# Fitting a minibinder to a Bradyrhizobium cytochrome c domain-containing protein

This site on a cytochrome c domain-containing protein from Bradyrhizobium posed a problem of mixed chemistry. Its helices and loops placed hydrophobic side chains among amides, charges and exposed backbone groups. A binder had to cover the greasy surface without stranding polar atoms away from water or a hydrogen-bond partner.

Target sequence: MTLKNWCAVLAFPAIAATSAMAQSNAPPSSNAKQDAPRLVEVMSLAQIQHLKLWYAGKAKNWDLAAHELRQLTNSLAQAAIFYPSIPISNVTTMKEPLLSVADAIAAGDDRKFAASMRGLSDGCNACHSSMDRSFIVIGVPSGGQPPANQIFAPSGHGRKK

Starting minibinder, 63 residues: MAEAMRKYSSEQLAMIIRFFRRLPIRSRAYLLYEVLGGPSDGEPEFPTEEQMEAFRALLRSFQ

Predicted structure:
């Protein structure tokens, strides 16, 4: 079969693959049902990935921006596939915003990147509103320092182009 | 890059998502990496041969 199986699951114990049990301060139940990450964990990852994607593009680290967009896309796909309560139309409408960001990154175009990031954020918020979560609003920061201790400036060895 | 998003229309993506949602949870993770990400070295929960043939038939119907 030419569809070679690739799954990072064997890179870590399969028993704890879904939610890291160490993330909970309470003992997991003996009938733990977590074969998939919880939706809140998936959305928390997506939020961090969206934020880091923004800072990467602002720093013109296009390799990092592409990495974060891929991770964000994977997180959104996980939410769509594991949580059927999310209407499929909410998921498929994210296609064009995600591709617009990808195209801006590939072009290294600062203006297109900023505009496409607003479109992506609008897509995030449209889904939240449609699911009665309009109090959750995702936006790009208007300035300030990136969160955490990551350095977003390129290393000076950019091989893109 | 989300290669599947460039390759499939919104309607085709909806069909793929609907198909995945019918699978056992562990089998969804396997197909997620095959369709939306790179391959994995692991083989934790392969879909059955019947499920794989149904998925291949769905993809053939897109042509």
């Amino acid at each position: 079969m030419t569809l070679k199986n690739w799954c990072a699951v064997l890179a870590f114990p399969a028993i704890a693959a879904t939610s890291a049990m160490a993330q909970s301060n309470a003992p997991p139940s003996s009938n733990a049902k977590q074969d998939a990450p919880r939706l809140v964990e998936v959305m928390s990852l997506a939020q961090i990935q969206h934020l880091k994607l923004w800072y990467a593009g602002k720093a013109k680290n296009w390799d990092l921006a592409a990495h974060e967009l891929r991770q964000l896309t994977n997180s959104l796909a996980q939410a769509a596939i594991f949580y059927p309560s999310i209407p499929i139309s909410n998921v498929t409408t994210m296609k064009e915003p995600l591709l617009s960001v990808a195209d801006a990154i590939a072009a290294g175009d600062d203006r297109k990147f900023a505009a496409s990031m607003r479109g992506l954020s609008d897509g995030c918020n449209a889904c939240h509103s449609s699911m009665d979560r309009s109090f959750i609003v995702i936006g790009v920061p208007s300035g300030g320092q990136p969160p955490a201790n990551q350095i977003f400036a390129p290393s000076g060895h950019g091989r893109k182009k | 890059m989300a290669e599947a998003m460039r390759k499939y229309s919104s309607e085709q993506l909806a069909m793929i998502i609907r198909f995945f949602r019918r699978l056992p949870i562990r089998s969804r993770a396997y197909l997620l990496y095959e369709v939306l990400g790179g391959p994995s070295d692991g083989e934790p929960e392969f879909p059955t041969e019947e499920q794989m043939e149904a998925f291949r038939a769905l993809l053939r119907s897109f042509q």

All structures and binding effects described here were computed, and none was measured. Each design was compared with the template, the best sequence up to that point. Mutations always refer to the binder, and target residues are identified as such.

## R18Q+F20K

R18Q+F20K was disfavored by the calculation. Both helix 2 positions kept their partners in a shifted pose, Q18 against target I88 and K20 against target I81. A charged lysine probably suited the isoleucine less than phenylalanine had, but the two mutations were not tested separately.

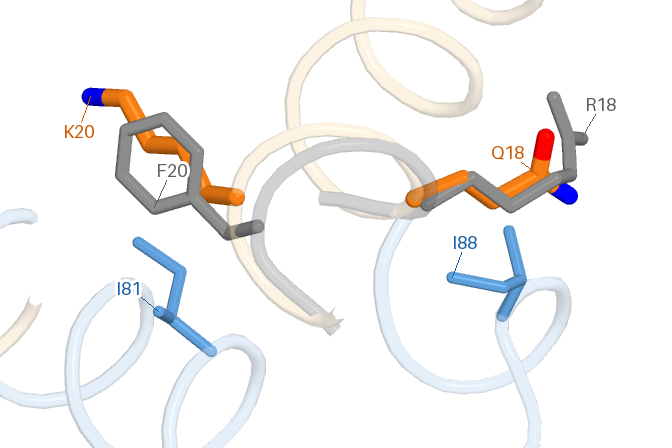
R18Q+F20K near target I81 and I88, with old side chains in gray, new ones in orange and target residues in blue. Only one of the repeated predictions is pictured each time, with dashes for its possible hydrogen bonds; a bond that most other predictions lack is treated as absent in the text.

## D41K

D41K left predicted binding about the same. The loop aspartate had no stable partner, whereas lysine lay against target P37 as the binder shifted. Reversing the charge and adding this contact brought no evident benefit, so D41 stayed.

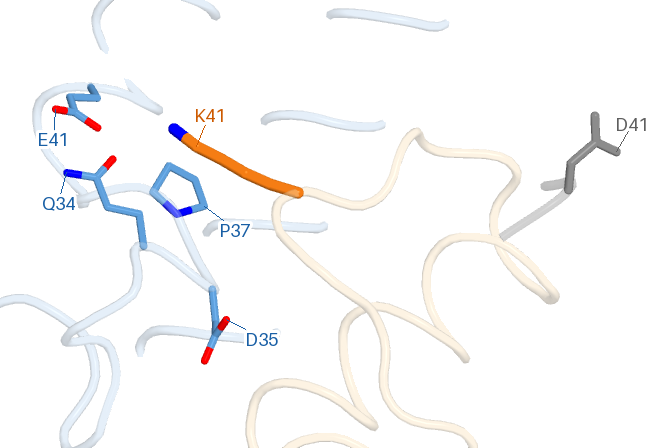
D41K with target Q34, D35, P37 and E41.

## D41S

The calculation was indifferent to D41S. Serine grazed target Q78, the binder moved, and its M5 lost contact with target T73. Position 41 appeared to tolerate acidic, basic and neutral side chains alike, and the template was kept.

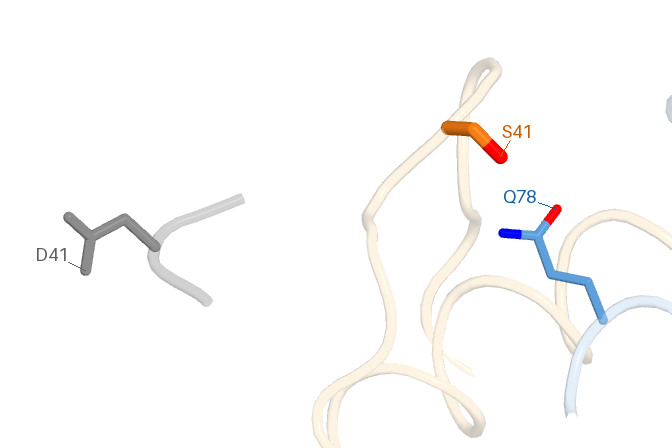
D41S beside target Q78.

## G38N

G38N gave a predicted binder comparable to the template and was not retained. The loop glycine had made no lasting contact, and asparagine only brushed target N74. Binder L36 also met that residue in the altered pose, without a net gain.

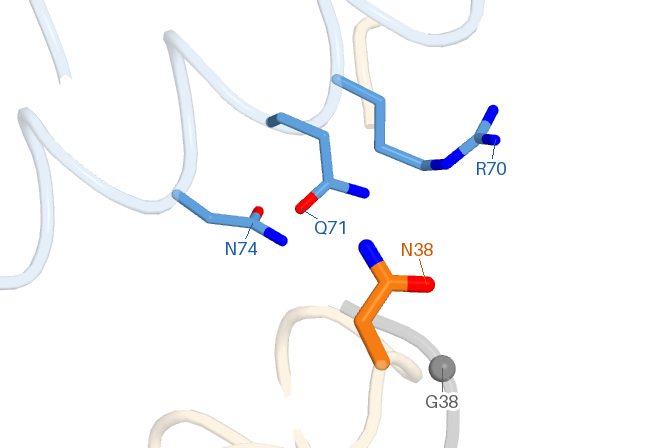
G38N with target R70, Q71 and N74.

## P39V

P39V was neither favored nor disfavored. With valine in place of the unengaged loop proline, the pose changed and the backbone hydrogen-bonded to target N74 and Q78. Such bonds may only repay the cost of giving up water. Proline remained in the template.

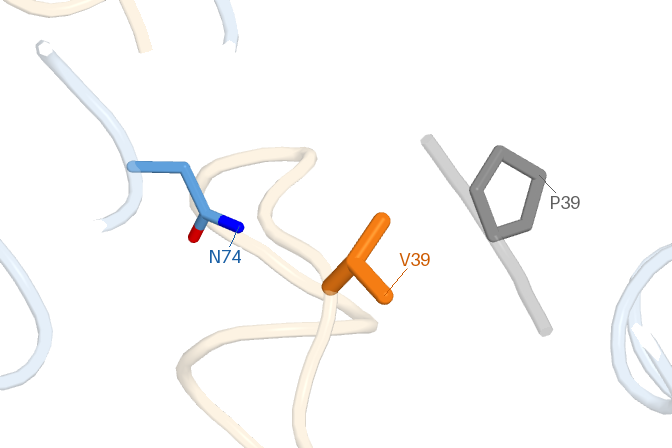
P39V beside target N74.

## S40V

Predicted binding was essentially unchanged by S40V. The loop serine had no regular partner, and valine scarcely reached target Q78, presumably burying too little surface to matter. The starting sequence remained the template.

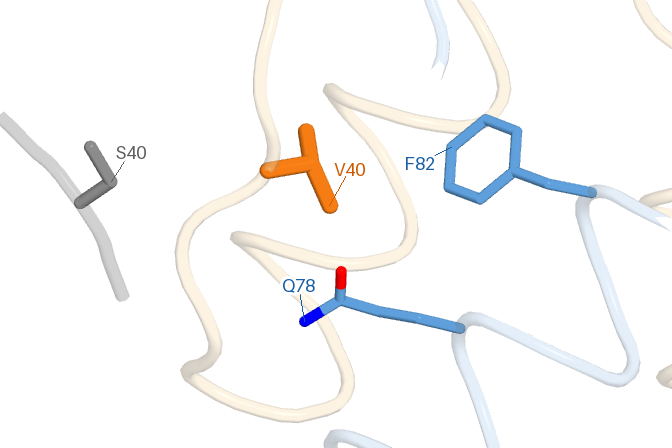
S40V with target Q78 and F82.

## I17M+R28H

I17M+R28H was predicted to weaken binding. In helix 2, methionine kept isoleucine's contacts with target I88 and V91 and extended to A77 and I81. In helix 3, arginine had rested against target I81 and F82 while hydrogen-bonding to the I81 backbone; the shorter histidine retained only F82.

As the pose shifted, binder R21 lost its bond to the target P84 backbone, and binder L32 left target Q78. These losses plausibly outweighed methionine's wider reach, although neither mutation was isolated.

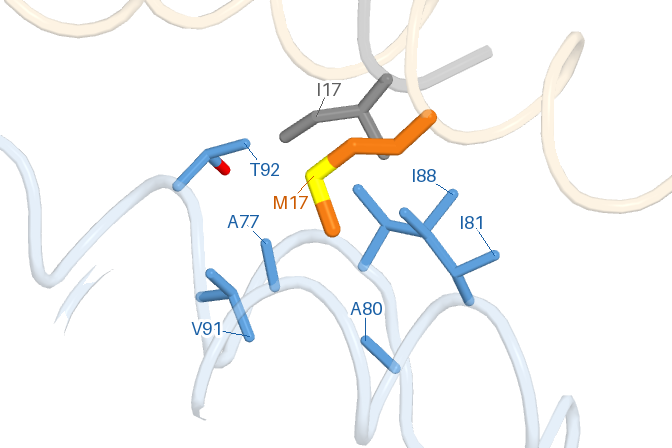
I17M among target A77, A80, I81, I88, V91 and T92.

## G38V

G38V was predicted to strengthen binding and entered the template. Where glycine had offered no side chain, valine settled against target N74 and Q78, and binder I17 gained contact with target I81. Since asparagine here had made no difference, the benefit probably came from valine's branched, nonpolar shape. Even polar target residues have carbon atoms that can support packing.

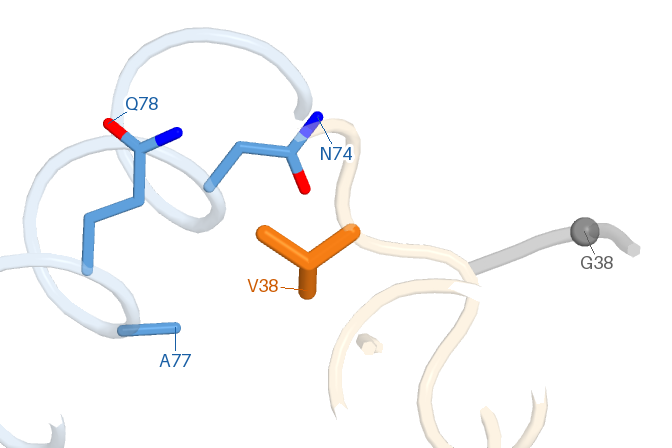
G38V with target N74, A77 and Q78.

## L13V

On the G38V template, L13V produced a poorer predicted binder. Leucine in helix 2 had leaned on target K95, but the shorter valine merely skimmed target T92. The binder shifted: its I25 and L36 gained contacts, while its I17 left target I81, its V38 left target N74, and its P39 lost a backbone bond to target Q78. Leucine's length may have helped seat the whole interface.

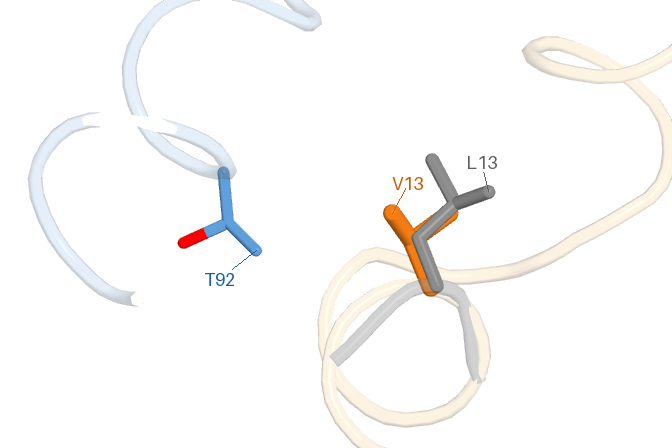
L13V beside target T92.

## R21W

R21W made little difference to the calculation and was not kept. From helix 2, arginine had touched target P84 and hydrogen-bonded to the target backbone at A80, Y83, P84 and I86. Tryptophan kept the A80 bond and lay against target I81, P84 and I88.

Elsewhere, binder A14 met target I88, while binder I17 and R28 lost target V91 and F82, respectively. Broader packing apparently compensated for the missing hydrogen bonds.

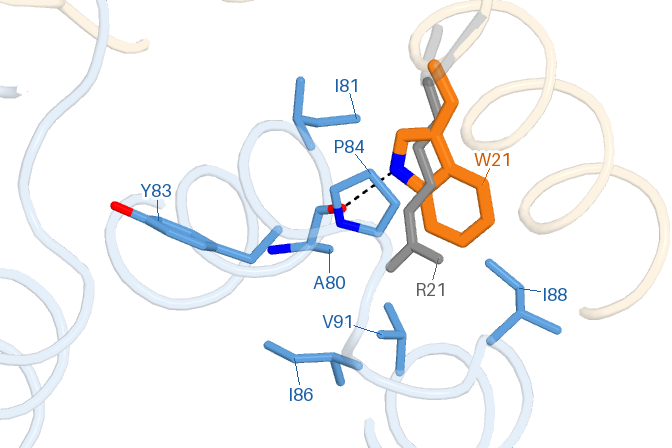
R21W with target A80, I81, Y83, P84, I86 and I88.

## R18E

The calculation favored R18E, which joined G38V in the template. Glutamate rested on target I88 just as arginine had. Binder I17 lost target V91, and binder R21 lost its bond to the target Y83 backbone, so the contacts did not explain the gain. One possibility is that glutamate eased repulsion on helix 2, where R21 and R22 lay a turn away.

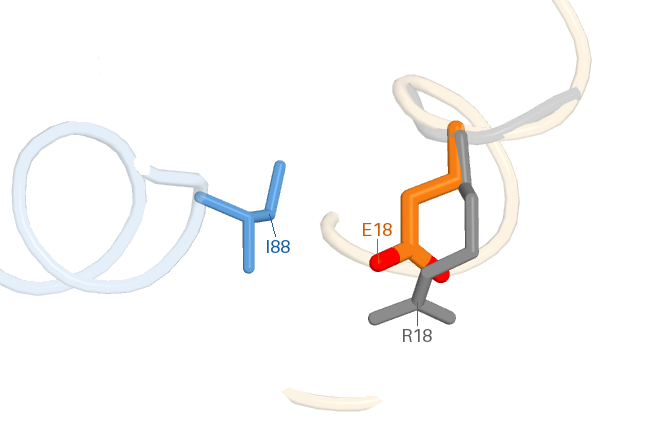
R18E beside target I88.

## R6M+R22H

R6M+R22H was a far poorer predicted binder. R6 in helix 1 had lain along target L99 and formed a salt bridge with target D103. Methionine lost the bridge and hardly reached L99. Position 22 in helix 2 had no persistent target contact before or after.

The pose moved, and the contacts lost with R18E returned without rescuing the design. Removing R6 was the likelier cause, though a contribution from R22H could not be excluded.

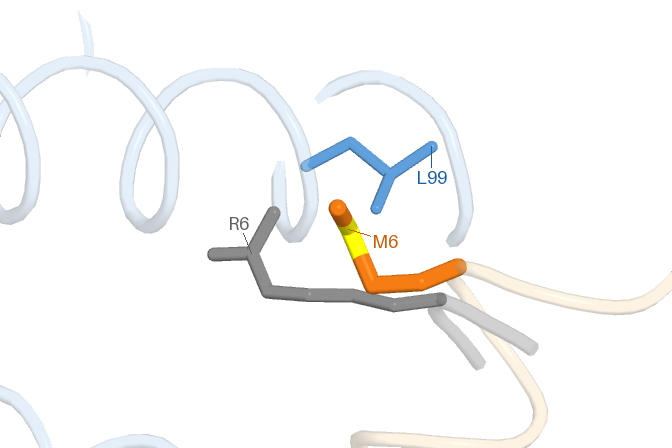
R6M beside target L99.

## L32R+P47W

The calculation disfavored L32R+P47W. Leucine in helix 3 had covered target Q78, I81 and F82. Arginine added target P37 and a hydrogen bond to Q78 but gave up I81. Loop position 47 stayed unengaged.

The shift traded other contacts too, with binder M1 leaving target A77 and binder I17 exchanging target I81 for A80. A charge may have fitted this hydrophobic patch poorly, but P47W could also have acted indirectly.

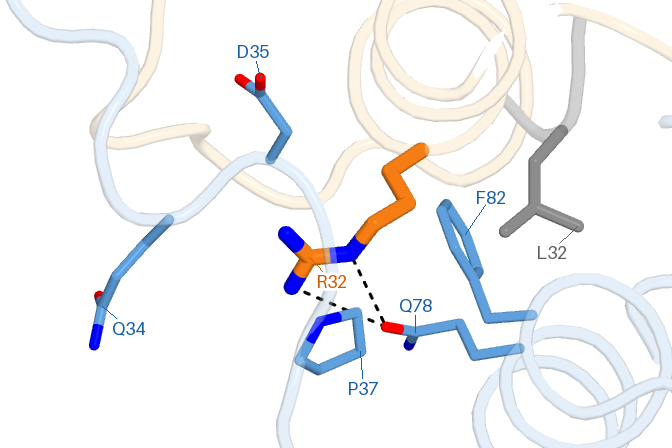
L32R with target Q34, D35, P37, Q78 and F82.

## S10L

S10L was predicted to weaken binding. Serine, early in helix 2, had only light contact with target T92 and K95. Leucine pressed against both, and binder R21 reached target I88 in a shifted pose. The added contacts did not account for the result; perhaps the extra bulk disturbed the helix's seating.

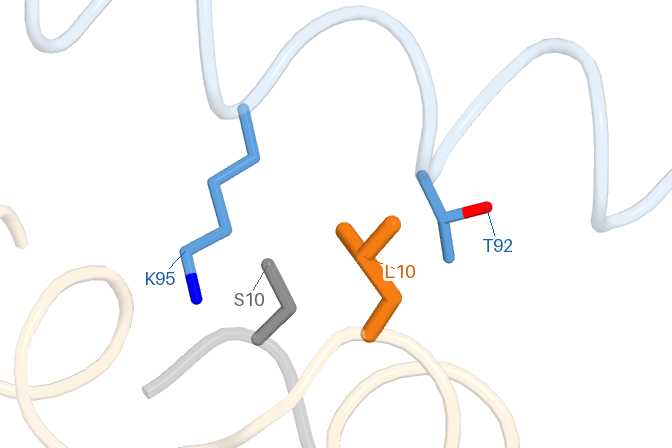
S10L with target T92 and K95.

## R21V

R21V yielded a poorer predicted binder. Valine touched target I81 and P84 in an altered pose, but could not reproduce arginine's bonds to the target backbone at A80, P84 and I86. Together with the tolerated tryptophan on an earlier template, this suggested a need for a large side chain able to donate a hydrogen bond.

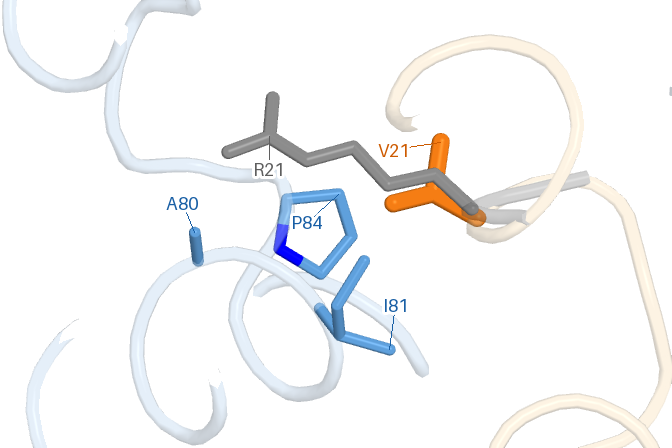
R21V with target A80, I81 and P84.

## A2L+F20I

A2L+F20I was a better predicted binder, and both mutations were kept. Alanine in helix 1 had lacked a consistent partner, whereas leucine reached target L69, R70 and T73. Isoleucine at position 20 preserved the nonpolar contact with target I81.

With the change in pose, binder R21 also met target I81, and binder R26 lost its packing against target D35. Leucine's new foothold was a plausible source of the gain, but no design separated it from F20I.

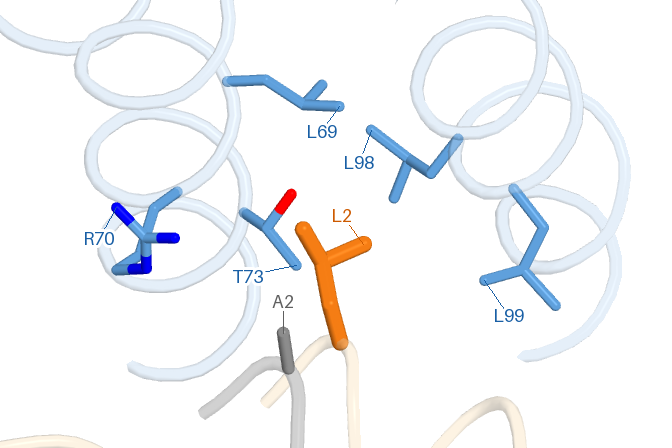
A2L with target L69, R70, T73, L98 and L99.

## A2L+R18E+F20I+G38V

The best design overall carried A2L+R18E+F20I+G38V. It was a far better predicted binder than the start, and its interface was modelled with confidence.

Final sequence: MLEAMRKYSSEQLAMIIEFIRRLPIRSRAYLLYEVLGVPSDGEPEFPTEEQMEAFRALLRSFQ

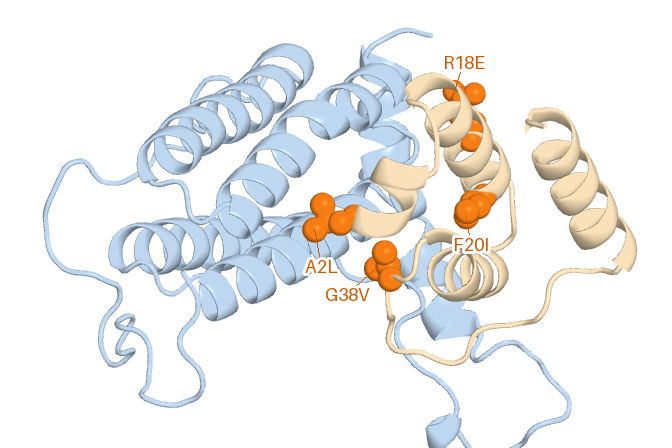
The final complex, with the target in pale blue, the binder in pale orange and the A2L+R18E+F20I+G38V side chains as orange spheres.

## What this target wanted from a binder

The predictions favored a nonpolar center, with binder I17, I20 and L32 gathered around target I81 and extending to target F82 and I88. Hydrophobic side chains also served farther out: binder L2 and M5 around target T73, binder L13 on target K95, and binder V38 against target N74 and Q78.

The favored polar contacts came from long side chains. Binder R6 paired with target D103, binder R26 with target D35, and binder R21 and R28 bonded to the target backbone. Glutamate was preferred to arginine at binder position 18, while the mutations tried at 39 to 41 made little difference.

The calculations argued against shortening binder L13 or R21 to valine, or enlarging S10 to leucine. Less certainly, because the evidence came from paired mutations, they also argued against replacing R6 or R28 and against placing a positive charge at binder position 20 or 32.